How does a small helical protein hold a surface that is greasy in one place and charged in the next? That is the problem set by this site on the DUF2203 domain-containing protein, a bacterial protein. Its helices offer a hydrophobic groove edged with lysines and acids, a loop beside it presents a tryptophan and a phenylalanine, and a nearby strand region mixes aliphatic, histidine and charged side chains. A binder has to bury oily side chains in the first, stack against the second and find polar partners around the rim.

The target's sequence: MTIETKYFTPLEACNTLPLVKKIVKDILDTSREMKLLADDFGVKDINNNPRLRKMADEINGFISELEEIGCFYKDWNFTIGLVDFPAVIDNREVMLCWKSDEDDIKFYHDIDSGYSGRKPIPEEYLNS
The starting 88-residue minibinder: MKTAKELYKELGINVELIEKDPEAKEEAKKFVKKMIKDGAFDKITPEEEEAAIIFKASQFHLAEIFGIATKDVQDKFSLNYFMDFLRR

This is the structural model for those sequences.
Amino acid sequence: MTIETKYFTPLEACNTLPLVKKIVKDILDTSREMKLLADDFGVKDINNNPRLRKMADEINGFISELEEIGCFYKDWNFTIGLVDFPAVIDNREVMLCWKSDEDDIKFYHDIDSGYSGRKPIPEEYLNS
Amino acid sequence: MKTAKELYKELGINVELIEKDPEAKEEAKKFVKKMIKDGAFDKITPEEEEAAIIFKASQFHLAEIFGIATKDVQDKFSLNYFMDFLRR
């Protein structure tokens, strides 16, 4: 990481979530349209299609907006939307994790453990 | 109970395009086999393994199209969510 990491409390992440939801919606809407157009062309080489290139640039721009906020987009199938927020729980660096069908941020995962699944945020951290 | 085909349709995974991208499919096979070797999934069936490969191949395929950095596509977390749906 070439920039300084912002660490969120669960409350800060929840307060940021309305903005994050709008950006994720833009990502998912744009990616859905792009998938439909790519299917229509039936070709792998979309670099020569200015409309698809512009949409790819837009998606990467939206992902960069999340990074400017300090969080990270994690759904590379562009289906449900997953966003990680760096945080500290029990003096360990973790990621608070939001899935777009969830109303709030209530789960986290270890940075290096992408296989362990999500864990509920301990109650003593939810109000800080 | 949903079939793998029904789940691909719900998730917007275009299997025909994935079959035309052997590099993405090969990368996905390597990725999934390593996760299985590392103990990521309890008693995975061959059908579940193939479904996981196609799910991951879709990520590698889309990353090439969307210009997503290769390091970002190495994310292992989202495959756990897919497997939960598949094994439901």

Structures and outcomes here are all computed, not measured; every verdict on binding rests on a predicted score for the interface.

In the starting model, the binder's helix 4 does most of the work. Its Phe66 sits among the target's Ser31, Met34, Ile59 and Phe78, Leu62 lies on Lys35 and Asn77, and Ile65 touches Ile46. Next to it, binder Ile68 covers Trp76 and Phe78, while Phe77 and Tyr81 on helix 6 reach the strand region. Each trial below makes two mutations in the reference, meaning the best design so far.

What happens to predicted binding if we go with I65L/D72K? It improves, and the variant becomes the reference. On helix 4, Ile65 touched only the target's Ile46; Leu65 also reaches Ala38 and Val43. At the start of helix 5, residue 72 keeps its backbone hydrogen bond to Trp76 and its packing there, but lysine adds a salt bridge with the target's Glu67. A plausible reason is that a positive charge suits an acidic neighbor better than aspartate did. The two mutations came together, so neither can claim the gain.

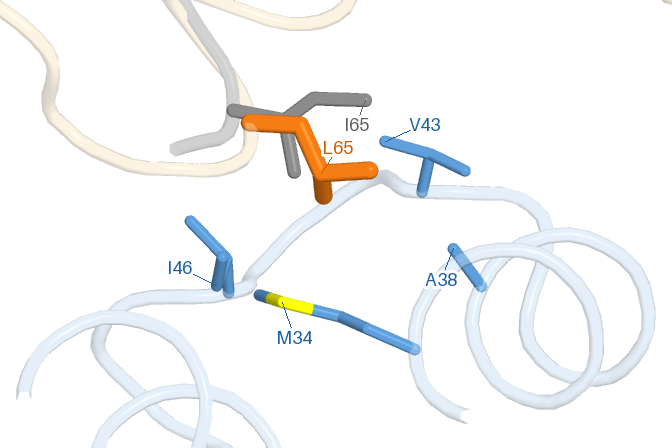
Close-up of I65L, with the old side chain in gray, the new one in orange and the target's Met34, Ala38, Val43 and Ile46 in blue. Each close-up shows one of several predicted models, with close polar atoms joined by dashes; the text follows the consensus of the predictions, so the two can differ.

Classify the effect of L11F/Q59E on predicted interface affinity: enhancing, neutral, or detrimental? Enhancing; this is the new reference. On helix 1, Leu11 made only slight contact with the target's Thr79, whereas Phe11 makes a backbone hydrogen bond to it. On helix 4, Gln59 lay against Trp76 and Asn77; Glu59 keeps only the tryptophan. The larger Phe11 may help settle helix 1 against the target, but the pair leaves the credit undivided.

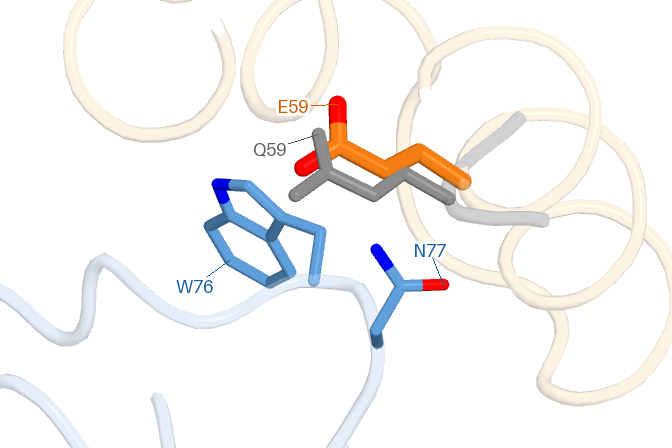
Close-up of Q59E on the binder, beside the target's Trp76 and Asn77.

Kindly let me know what you would expect I13M/F77L to do to the strength of binding, if anything. Probably nothing: the prediction is about level, and the reference stays. Loop residue 13 grazes the target's Asn77 as either isoleucine or methionine. On helix 6, Phe77 packed against Leu82, Cys97, His109 and Gly114; Leu77 keeps Leu82 and His109, drops the other two and picks up Lys74. Leucine is still hydrophobic, which may be enough for this spot.

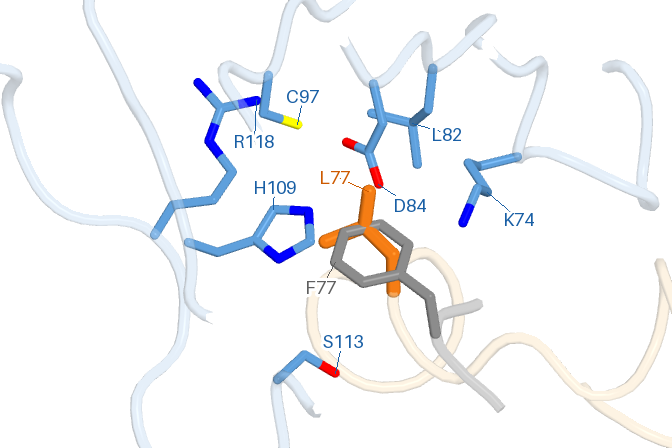
Close-up of F77L on the binder, with the target's Lys74, Leu82, Asp84, Cys97, His109, Ser113 and Arg118.

Would the L62Q/Y81N variant outcompete the reference for the target? No, plausibly it would lose, so the reference stands. Leu62, in the middle of helix 4, packed on the target's Lys35 and Asn77; Gln62 retains only Asn77. Tyr81, on helix 6, packed on Ile80 and Tyr115; Asn81 scarcely meets Ile80. Both mutations swap a large, mostly hydrophobic side chain for a smaller or more polar one, and neither gains a new polar partner. That probably explains the loss, though not how it divides.

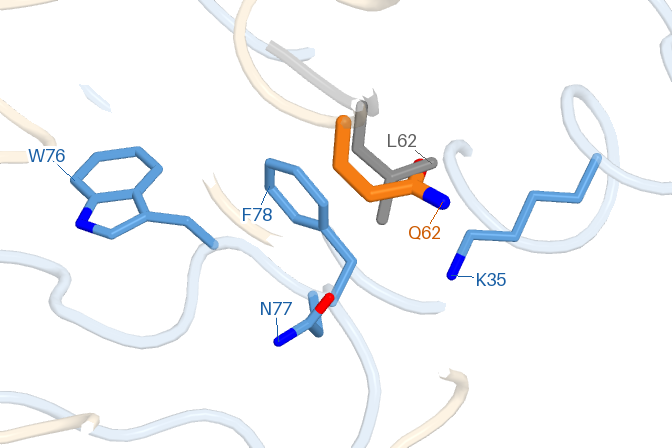
Close-up of L62Q on the binder, with the target's Lys35, Trp76, Asn77 and Phe78.

Is predicted binding gained or reduced with K72N/F77H? Neither; it's roughly unchanged, and the reference is kept. Asn72 gives up the salt bridge with the target's Glu67 but holds the backbone hydrogen bond to Trp76 and the packing there. His77 still packs on Leu82, Cys97 and His109, adds Lys74, and forms a hydrogen bond with His109. That new bond may offset the lost charge pair. It also seems that Lys72's salt bridge is helpful at most, not essential.

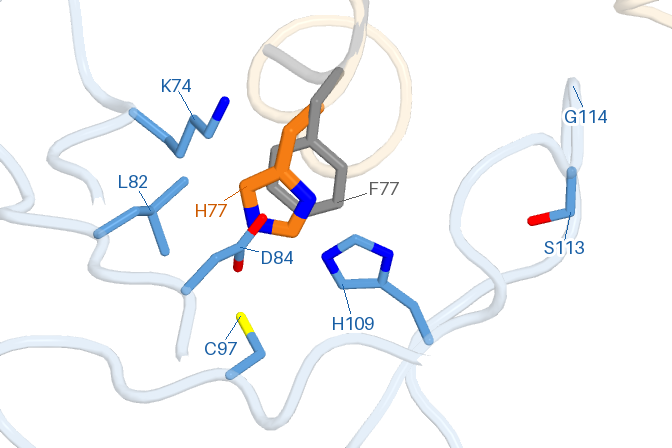
Close-up of F77H on the binder, with the target's Lys74, Leu82, Asp84, Cys97, His109, Ser113 and Gly114.

Does I13V/E59Q leave predicted binding unchanged? Yes, about unchanged, and the reference carries on. Val13 touches the target's Asn77 as lightly as Ile13 did. Gln59 stays on Trp76 and adds a hydrogen bond to Asn77, in place of Glu59, which had only the tryptophan. This puts back the glutamine that L11F/Q59E removed, at no visible cost, so the earlier gain may owe more to Phe11 than to Glu59. The companion mutation at 13 keeps that an inference.

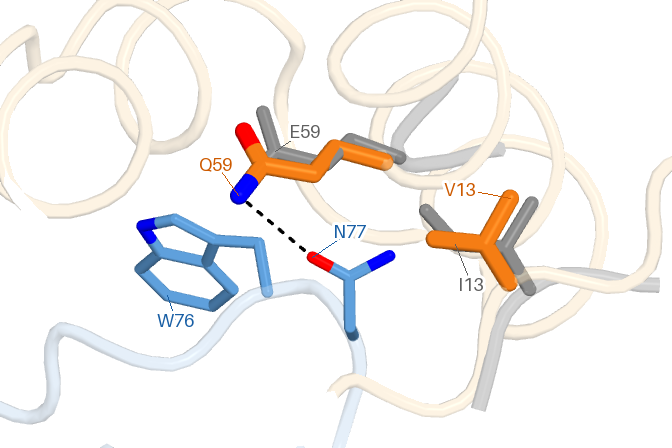
Close-up of E59Q and I13V on the binder, near the target's Trp76 and Asn77.

What happens to predicted binding if we go with G12R/L65W? It gets weaker, and the reference stays. Trp65 touches more of the groove than Leu65 did, adding the target's Met34 and Ile46 to Ala38. In the loop after helix 1, however, Arg12 replaces a glycine and comes close to the target's Arg32, a like charge, while Phe11 next door loses its backbone hydrogen bond to Thr79. The repulsion is a likely contributor, and extra packing evidently doesn't make up for it.

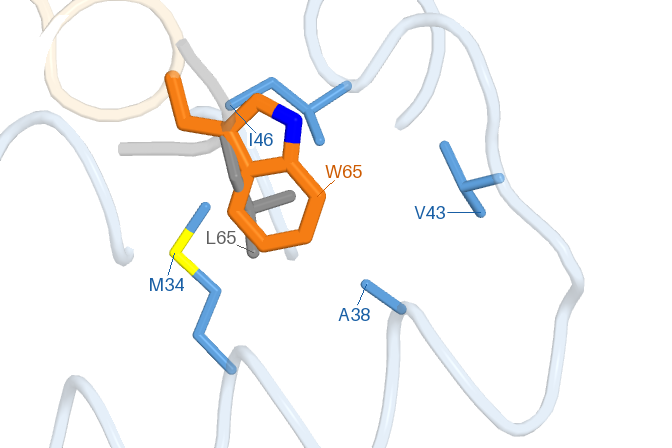
Close-up of L65W on the binder, among the target's Met34, Ala38, Val43 and Ile46.

Classify the effect of N14Y/I68T on predicted affinity: enhancing, neutral, or detrimental? Detrimental, by a wide margin; the reference is untouched. Asn14, in a loop, made slight contact with the target's Asp39, and Tyr14 finds no lasting contact at all. Ile68, in the loop after helix 4, covered Trp76 and Phe78. Thr68 keeps Trp76 and gains a hydrogen bond to Asn60, but leaves Phe78. A smaller, more polar side chain is probably a poor trade beside two aromatic rings, though Tyr14 may share the blame.

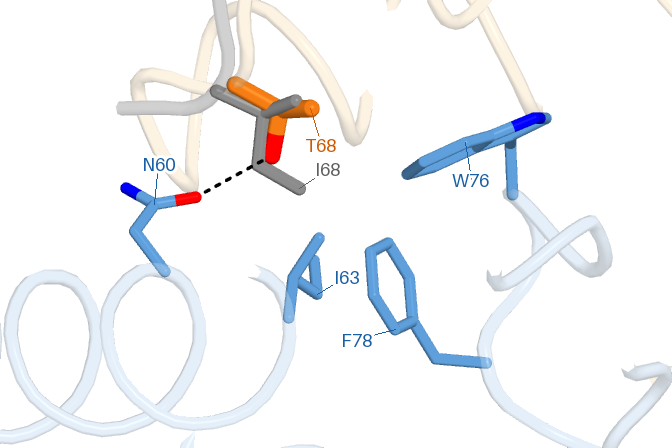
Close-up of I68T on the binder, with the target's Asn60, Ile63, Trp76 and Phe78.

Kindly let me know what you would expect G12Q/L65Y to do to the strength of binding, if anything. Probably weaken it; the reference remains. The contacts at the mutated positions look richer, not poorer. Gln12 forms a hydrogen bond with the target's Lys35, and Tyr65 packs on Met34, Ala38, Val43 and Ile46 while bonding to the backbone of Met34. Phe11 again loses its backbone bond to Thr79, as it did with G12R/L65W. That is the only visible debit, so the contacts explain this result only in part.

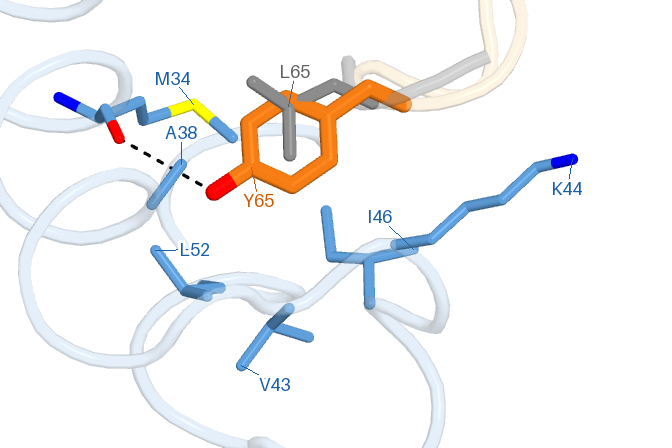
Close-up of L65Y on the binder, with the target's Met34, Ala38, Val43, Lys44, Ile46 and Leu52.

Would the S58A/F66D variant outcompete the reference? No, plausibly it would lose badly, and the reference holds. Ser58 on helix 4 had a hydrogen bond to the target's Asn77, which alanine's side chain cannot make. Phe66 filled the pocket formed by Ser31, Met34, Ile59 and Phe78. The model gives no trustworthy placement for the variant, so its new contacts can't be read. Putting a charged aspartate where a ring was buried among hydrophobic residues is the likelier main fault.

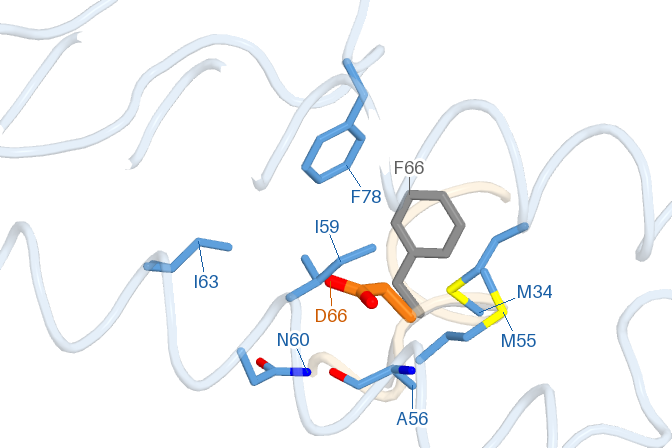
Close-up of F66D, with the variant laid onto the earlier design's pose, near the target's Met34, Met55, Ala56, Ile59, Asn60, Ile63 and Phe78.

Is predicted binding gained or reduced with F55L/I68A? Reduced, heavily; the reference stays. Leu55, at the start of helix 4, actually gains a backbone hydrogen bond to the target's Asn77, which Phe55 only brushed. Ala68 is another matter: Ile68 packed on Trp76 and Phe78, and alanine hardly reaches Trp76 or Asn60. Lost hydrophobic bulk at 68 is the probable cause, in keeping with the poor showing of I68T, although both mutations there had company.

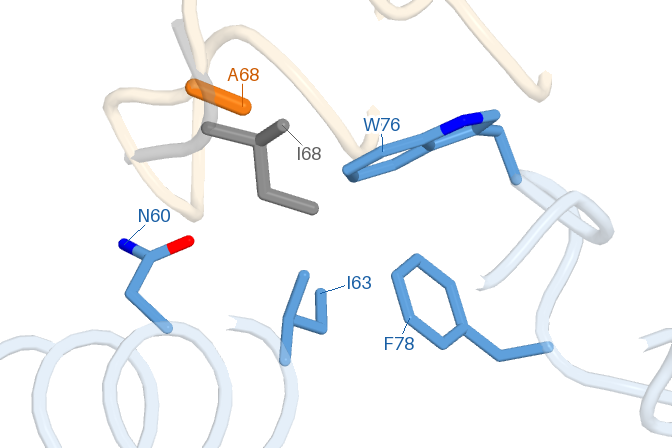
Close-up of I68A on the binder, with the target's Asn60, Ile63, Trp76 and Phe78.

Does L62Y/F66M leave predicted binding unchanged? No, binding goes up, and this variant becomes the reference. Tyr62 stays on the target's Lys35, gives up Asn77, and forms a hydrogen bond with Asp39. Met66 keeps every contact Phe66 had, from Ser31, Met34, Ile59 and Phe78 to the backbone bond with Asn60. Tyrosine may suit position 62 because it offers both a ring and a polar group at the groove's edge. Methionine at least does no visible harm, but the gain belongs to the pair.

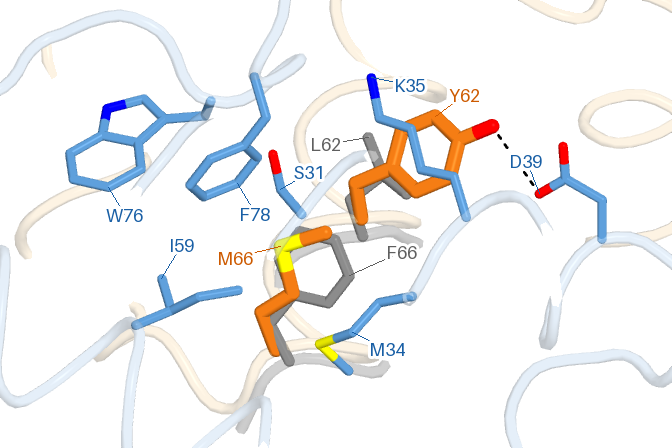
Close-up of F66M and L62Y on the binder, with the target's Ser31, Met34, Lys35, Asp39, Ile59, Trp76 and Phe78.

What happens to predicted binding if we go with I13V/Y81A? It gets weaker; the reference stays. Val13 is as marginal beside the target's Asn77 as before, and it was harmless alongside E59Q. Tyr81 on helix 6 packed on Ile80 and Lys99, while Ala81 touches only Tyr115. Tyr62 also loses its hydrogen bond to Asp39. The loss of a large aromatic side chain at 81 is the more likely cause.

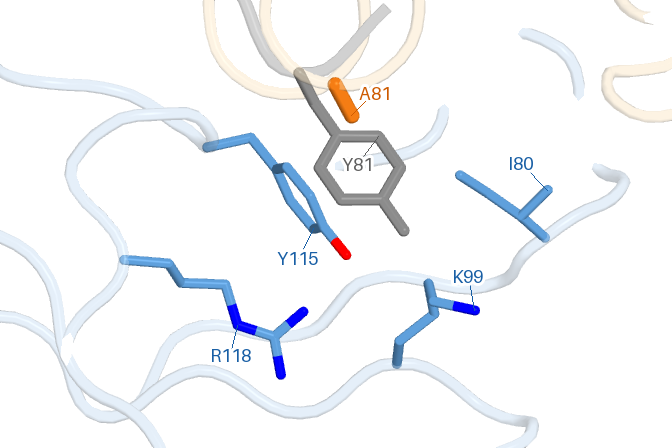
Close-up of Y81A on the binder, with the target's Ile80, Lys99, Tyr115 and Arg118.

Classify the effect of I13V/F77E on predicted affinity: enhancing, neutral, or detrimental? Neutral, or close to it, so the reference is kept. Phe77 packed on the target's Leu82, Cys97, His109 and Tyr115. Glu77 keeps only His109, now with a hydrogen bond as well, and sits near Asp84, a like charge. The bond to His109 may make up for some of the lost packing. With Leu77 and His77 also near level, this part of helix 6 looks permissive.

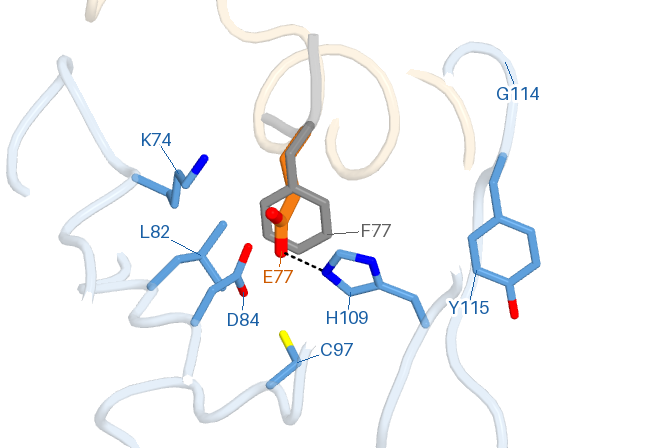
Close-up of F77E on the binder, with the target's Lys74, Leu82, Asp84, Cys97, His109, Gly114 and Tyr115.

Kindly let me know what you would expect E59F/L65S to do to the strength of binding, if anything. Probably weaken it greatly; the reference stands. Phe59 still packs on the target's Trp76, and on Asn77 too, but its backbone bond to Asn77 goes. Leu65 was seated among Met34, Ala38 and Ile46, whereas Ser65 just grazes Lys44 and Ile46. A small polar side chain in a hydrophobic groove is the likely weak point, though Phe59 can't be cleared.

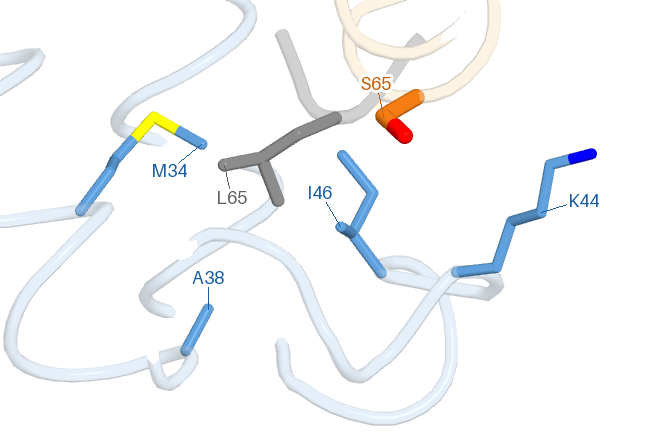
Close-up of L65S on the binder, with the target's Met34, Ala38, Lys44 and Ile46.

Would the D75W/D84I variant outcompete the reference? No, plausibly it would lose by a large margin, and the reference remains. Asp75, in the loop before helix 6, held the target's Lys74 through a salt bridge; Trp75 packs on the same lysine without a charge to pair with it. Ile84, farther along helix 6, keeps Asp84's contact with the target's Tyr115 and adds Ser116. The lost salt bridge is the clearest debit, but the pair doesn't prove it decisive.

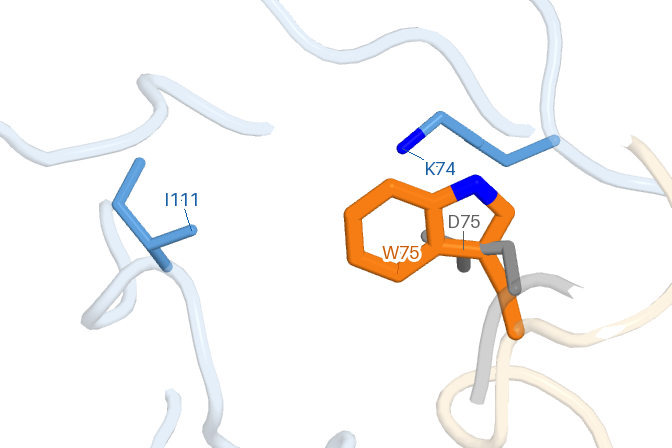
Close-up of D75W on the binder, with the target's Lys74 and Ile111.

Is predicted binding gained or reduced with Y62F/A63V? Reduced, by a lot; the reference holds. Phe62 packs on the target's Lys35, Asn77 and Phe78, more than Tyr62 did, but lacks the hydroxyl and so the hydrogen bond to Asp39. Beside it on helix 4, Val63 packs on Trp76, which Ala63 only skimmed. Packing rises at both positions, so the missing polar contact is the likeliest reason, unless the bulkier Val63 disturbs the fit.

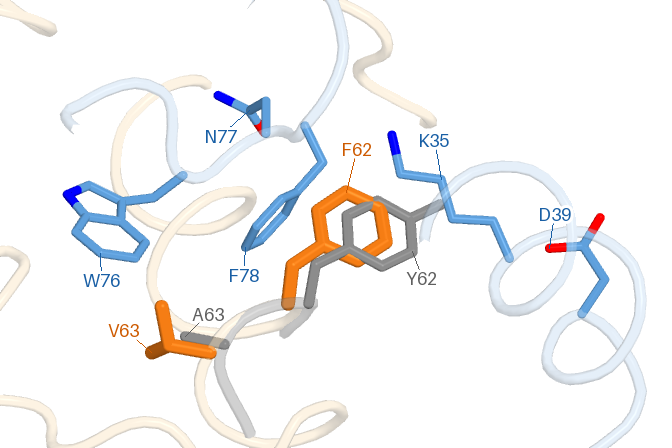
Close-up of Y62F and A63V on the binder, with the target's Lys35, Asp39, Trp76, Asn77 and Phe78.

Does E10K/F85V leave predicted binding unchanged? No, binding goes down, and the reference stays. Glu10 on helix 1 had slight contact with the target's Thr79 and Ile80, and Lys10 has none that lasts. Residue 85 on helix 6 touches nothing on the target as phenylalanine or valine. Glu59's backbone bond to Asn77 disappears, but it also did so in the neutral I13V/F77E. The contacts don't account for this loss.

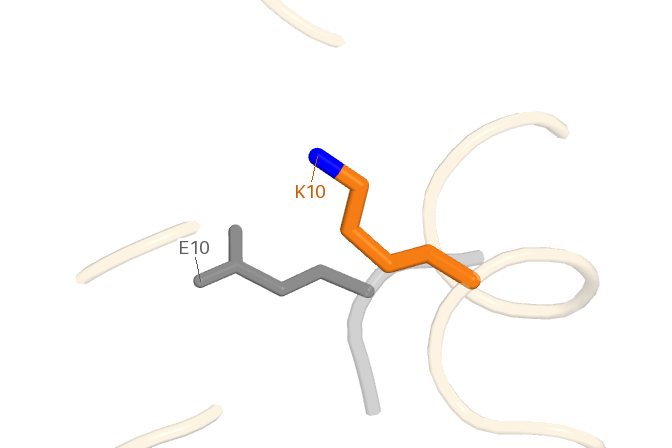
Close-up of E10K on the binder, where no target residue is close enough to be drawn.

What happens to predicted binding if we go with E23H/Y81N? It gets much weaker, and the reference is kept. Glu23 on helix 3 formed a salt bridge with the target's Lys44; His23 has no stable contact. Tyr81 packed on Ile80 and Lys99, and Asn81 loses both. Tyr62's bond to Asp39 goes too. A lost charge pair and a lost aromatic side chain probably both contribute, in proportions this trial can't settle.

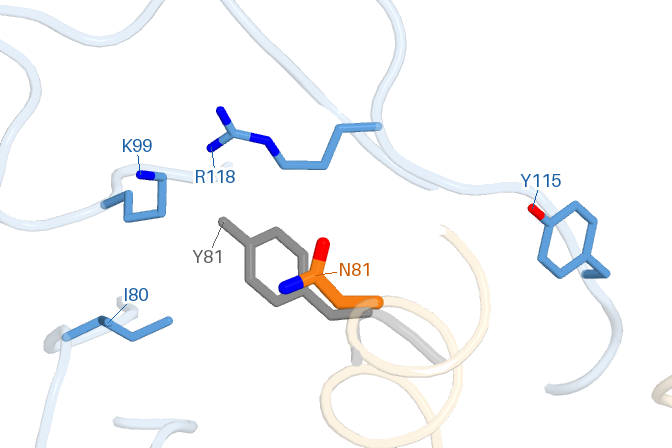
Close-up of Y81N on the binder, with the target's Ile80, Lys99, Tyr115 and Arg118.

The best design overall is therefore the one that arose from L62Y/F66M, built on the two earlier gains. It differs from the start by L11F, Q59E, L62Y, I65L, F66M and D72K, and is predicted to bind far better.

The final design: MKTAKELYKEFGINVELIEKDPEAKEEAKKFVKKMIKDGAFDKITPEEEEAAIIFKASEFHYAELMGIATKKVQDKFSLNYFMDFLRR

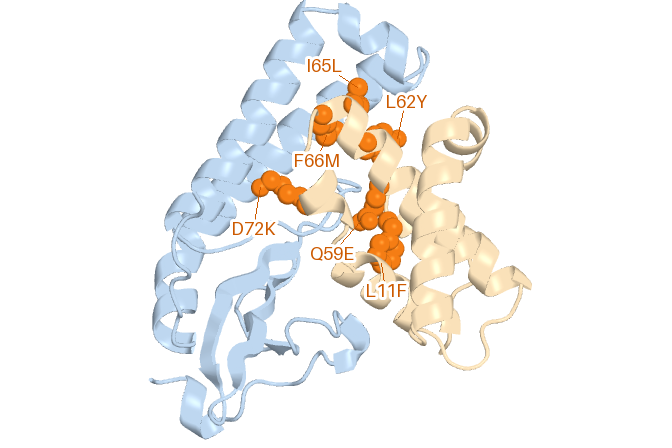
The whole final complex, with the target in pale blue, the binder in pale orange and the side chains that differ from the start as orange spheres.

What does this target want from a binder? The predictions favor a hydrophobic core on helix 4. Position 65 does best as leucine: tryptophan, tyrosine and serine all sit in losing pairs. Position 66 accepts phenylalanine or methionine against Met34, Ile59 and Phe78, and a charge there looks risky. Position 68 favors isoleucine over Trp76 and Phe78, since threonine and alanine both accompany large losses.

Around that core, the predictions favor side chains that combine bulk with polarity. Tyrosine at 62 covers Lys35 and reaches Asp39, and neither glutamine nor phenylalanine fares well in its place. Tyrosine at 81 is also worth keeping, as alanine and asparagine appear only in weaker variants. Acids facing lysines, Glu23 with Lys44 and Asp75 with Lys74, look valuable, though each was tested only in company.

Other positions are more forgiving. Position 77 tolerates phenylalanine, leucine, histidine or glutamate, position 13 hardly matters, 59 takes glutamate or glutamine, and 72 takes lysine or asparagine. Changes to Gly12 are best avoided for now, because both came with losses, even if their partners at 65 may be responsible. More contact alone is no guide: several losing variants touch more of the target at a mutated position. Whether any of these designs binds in reality remains unknown.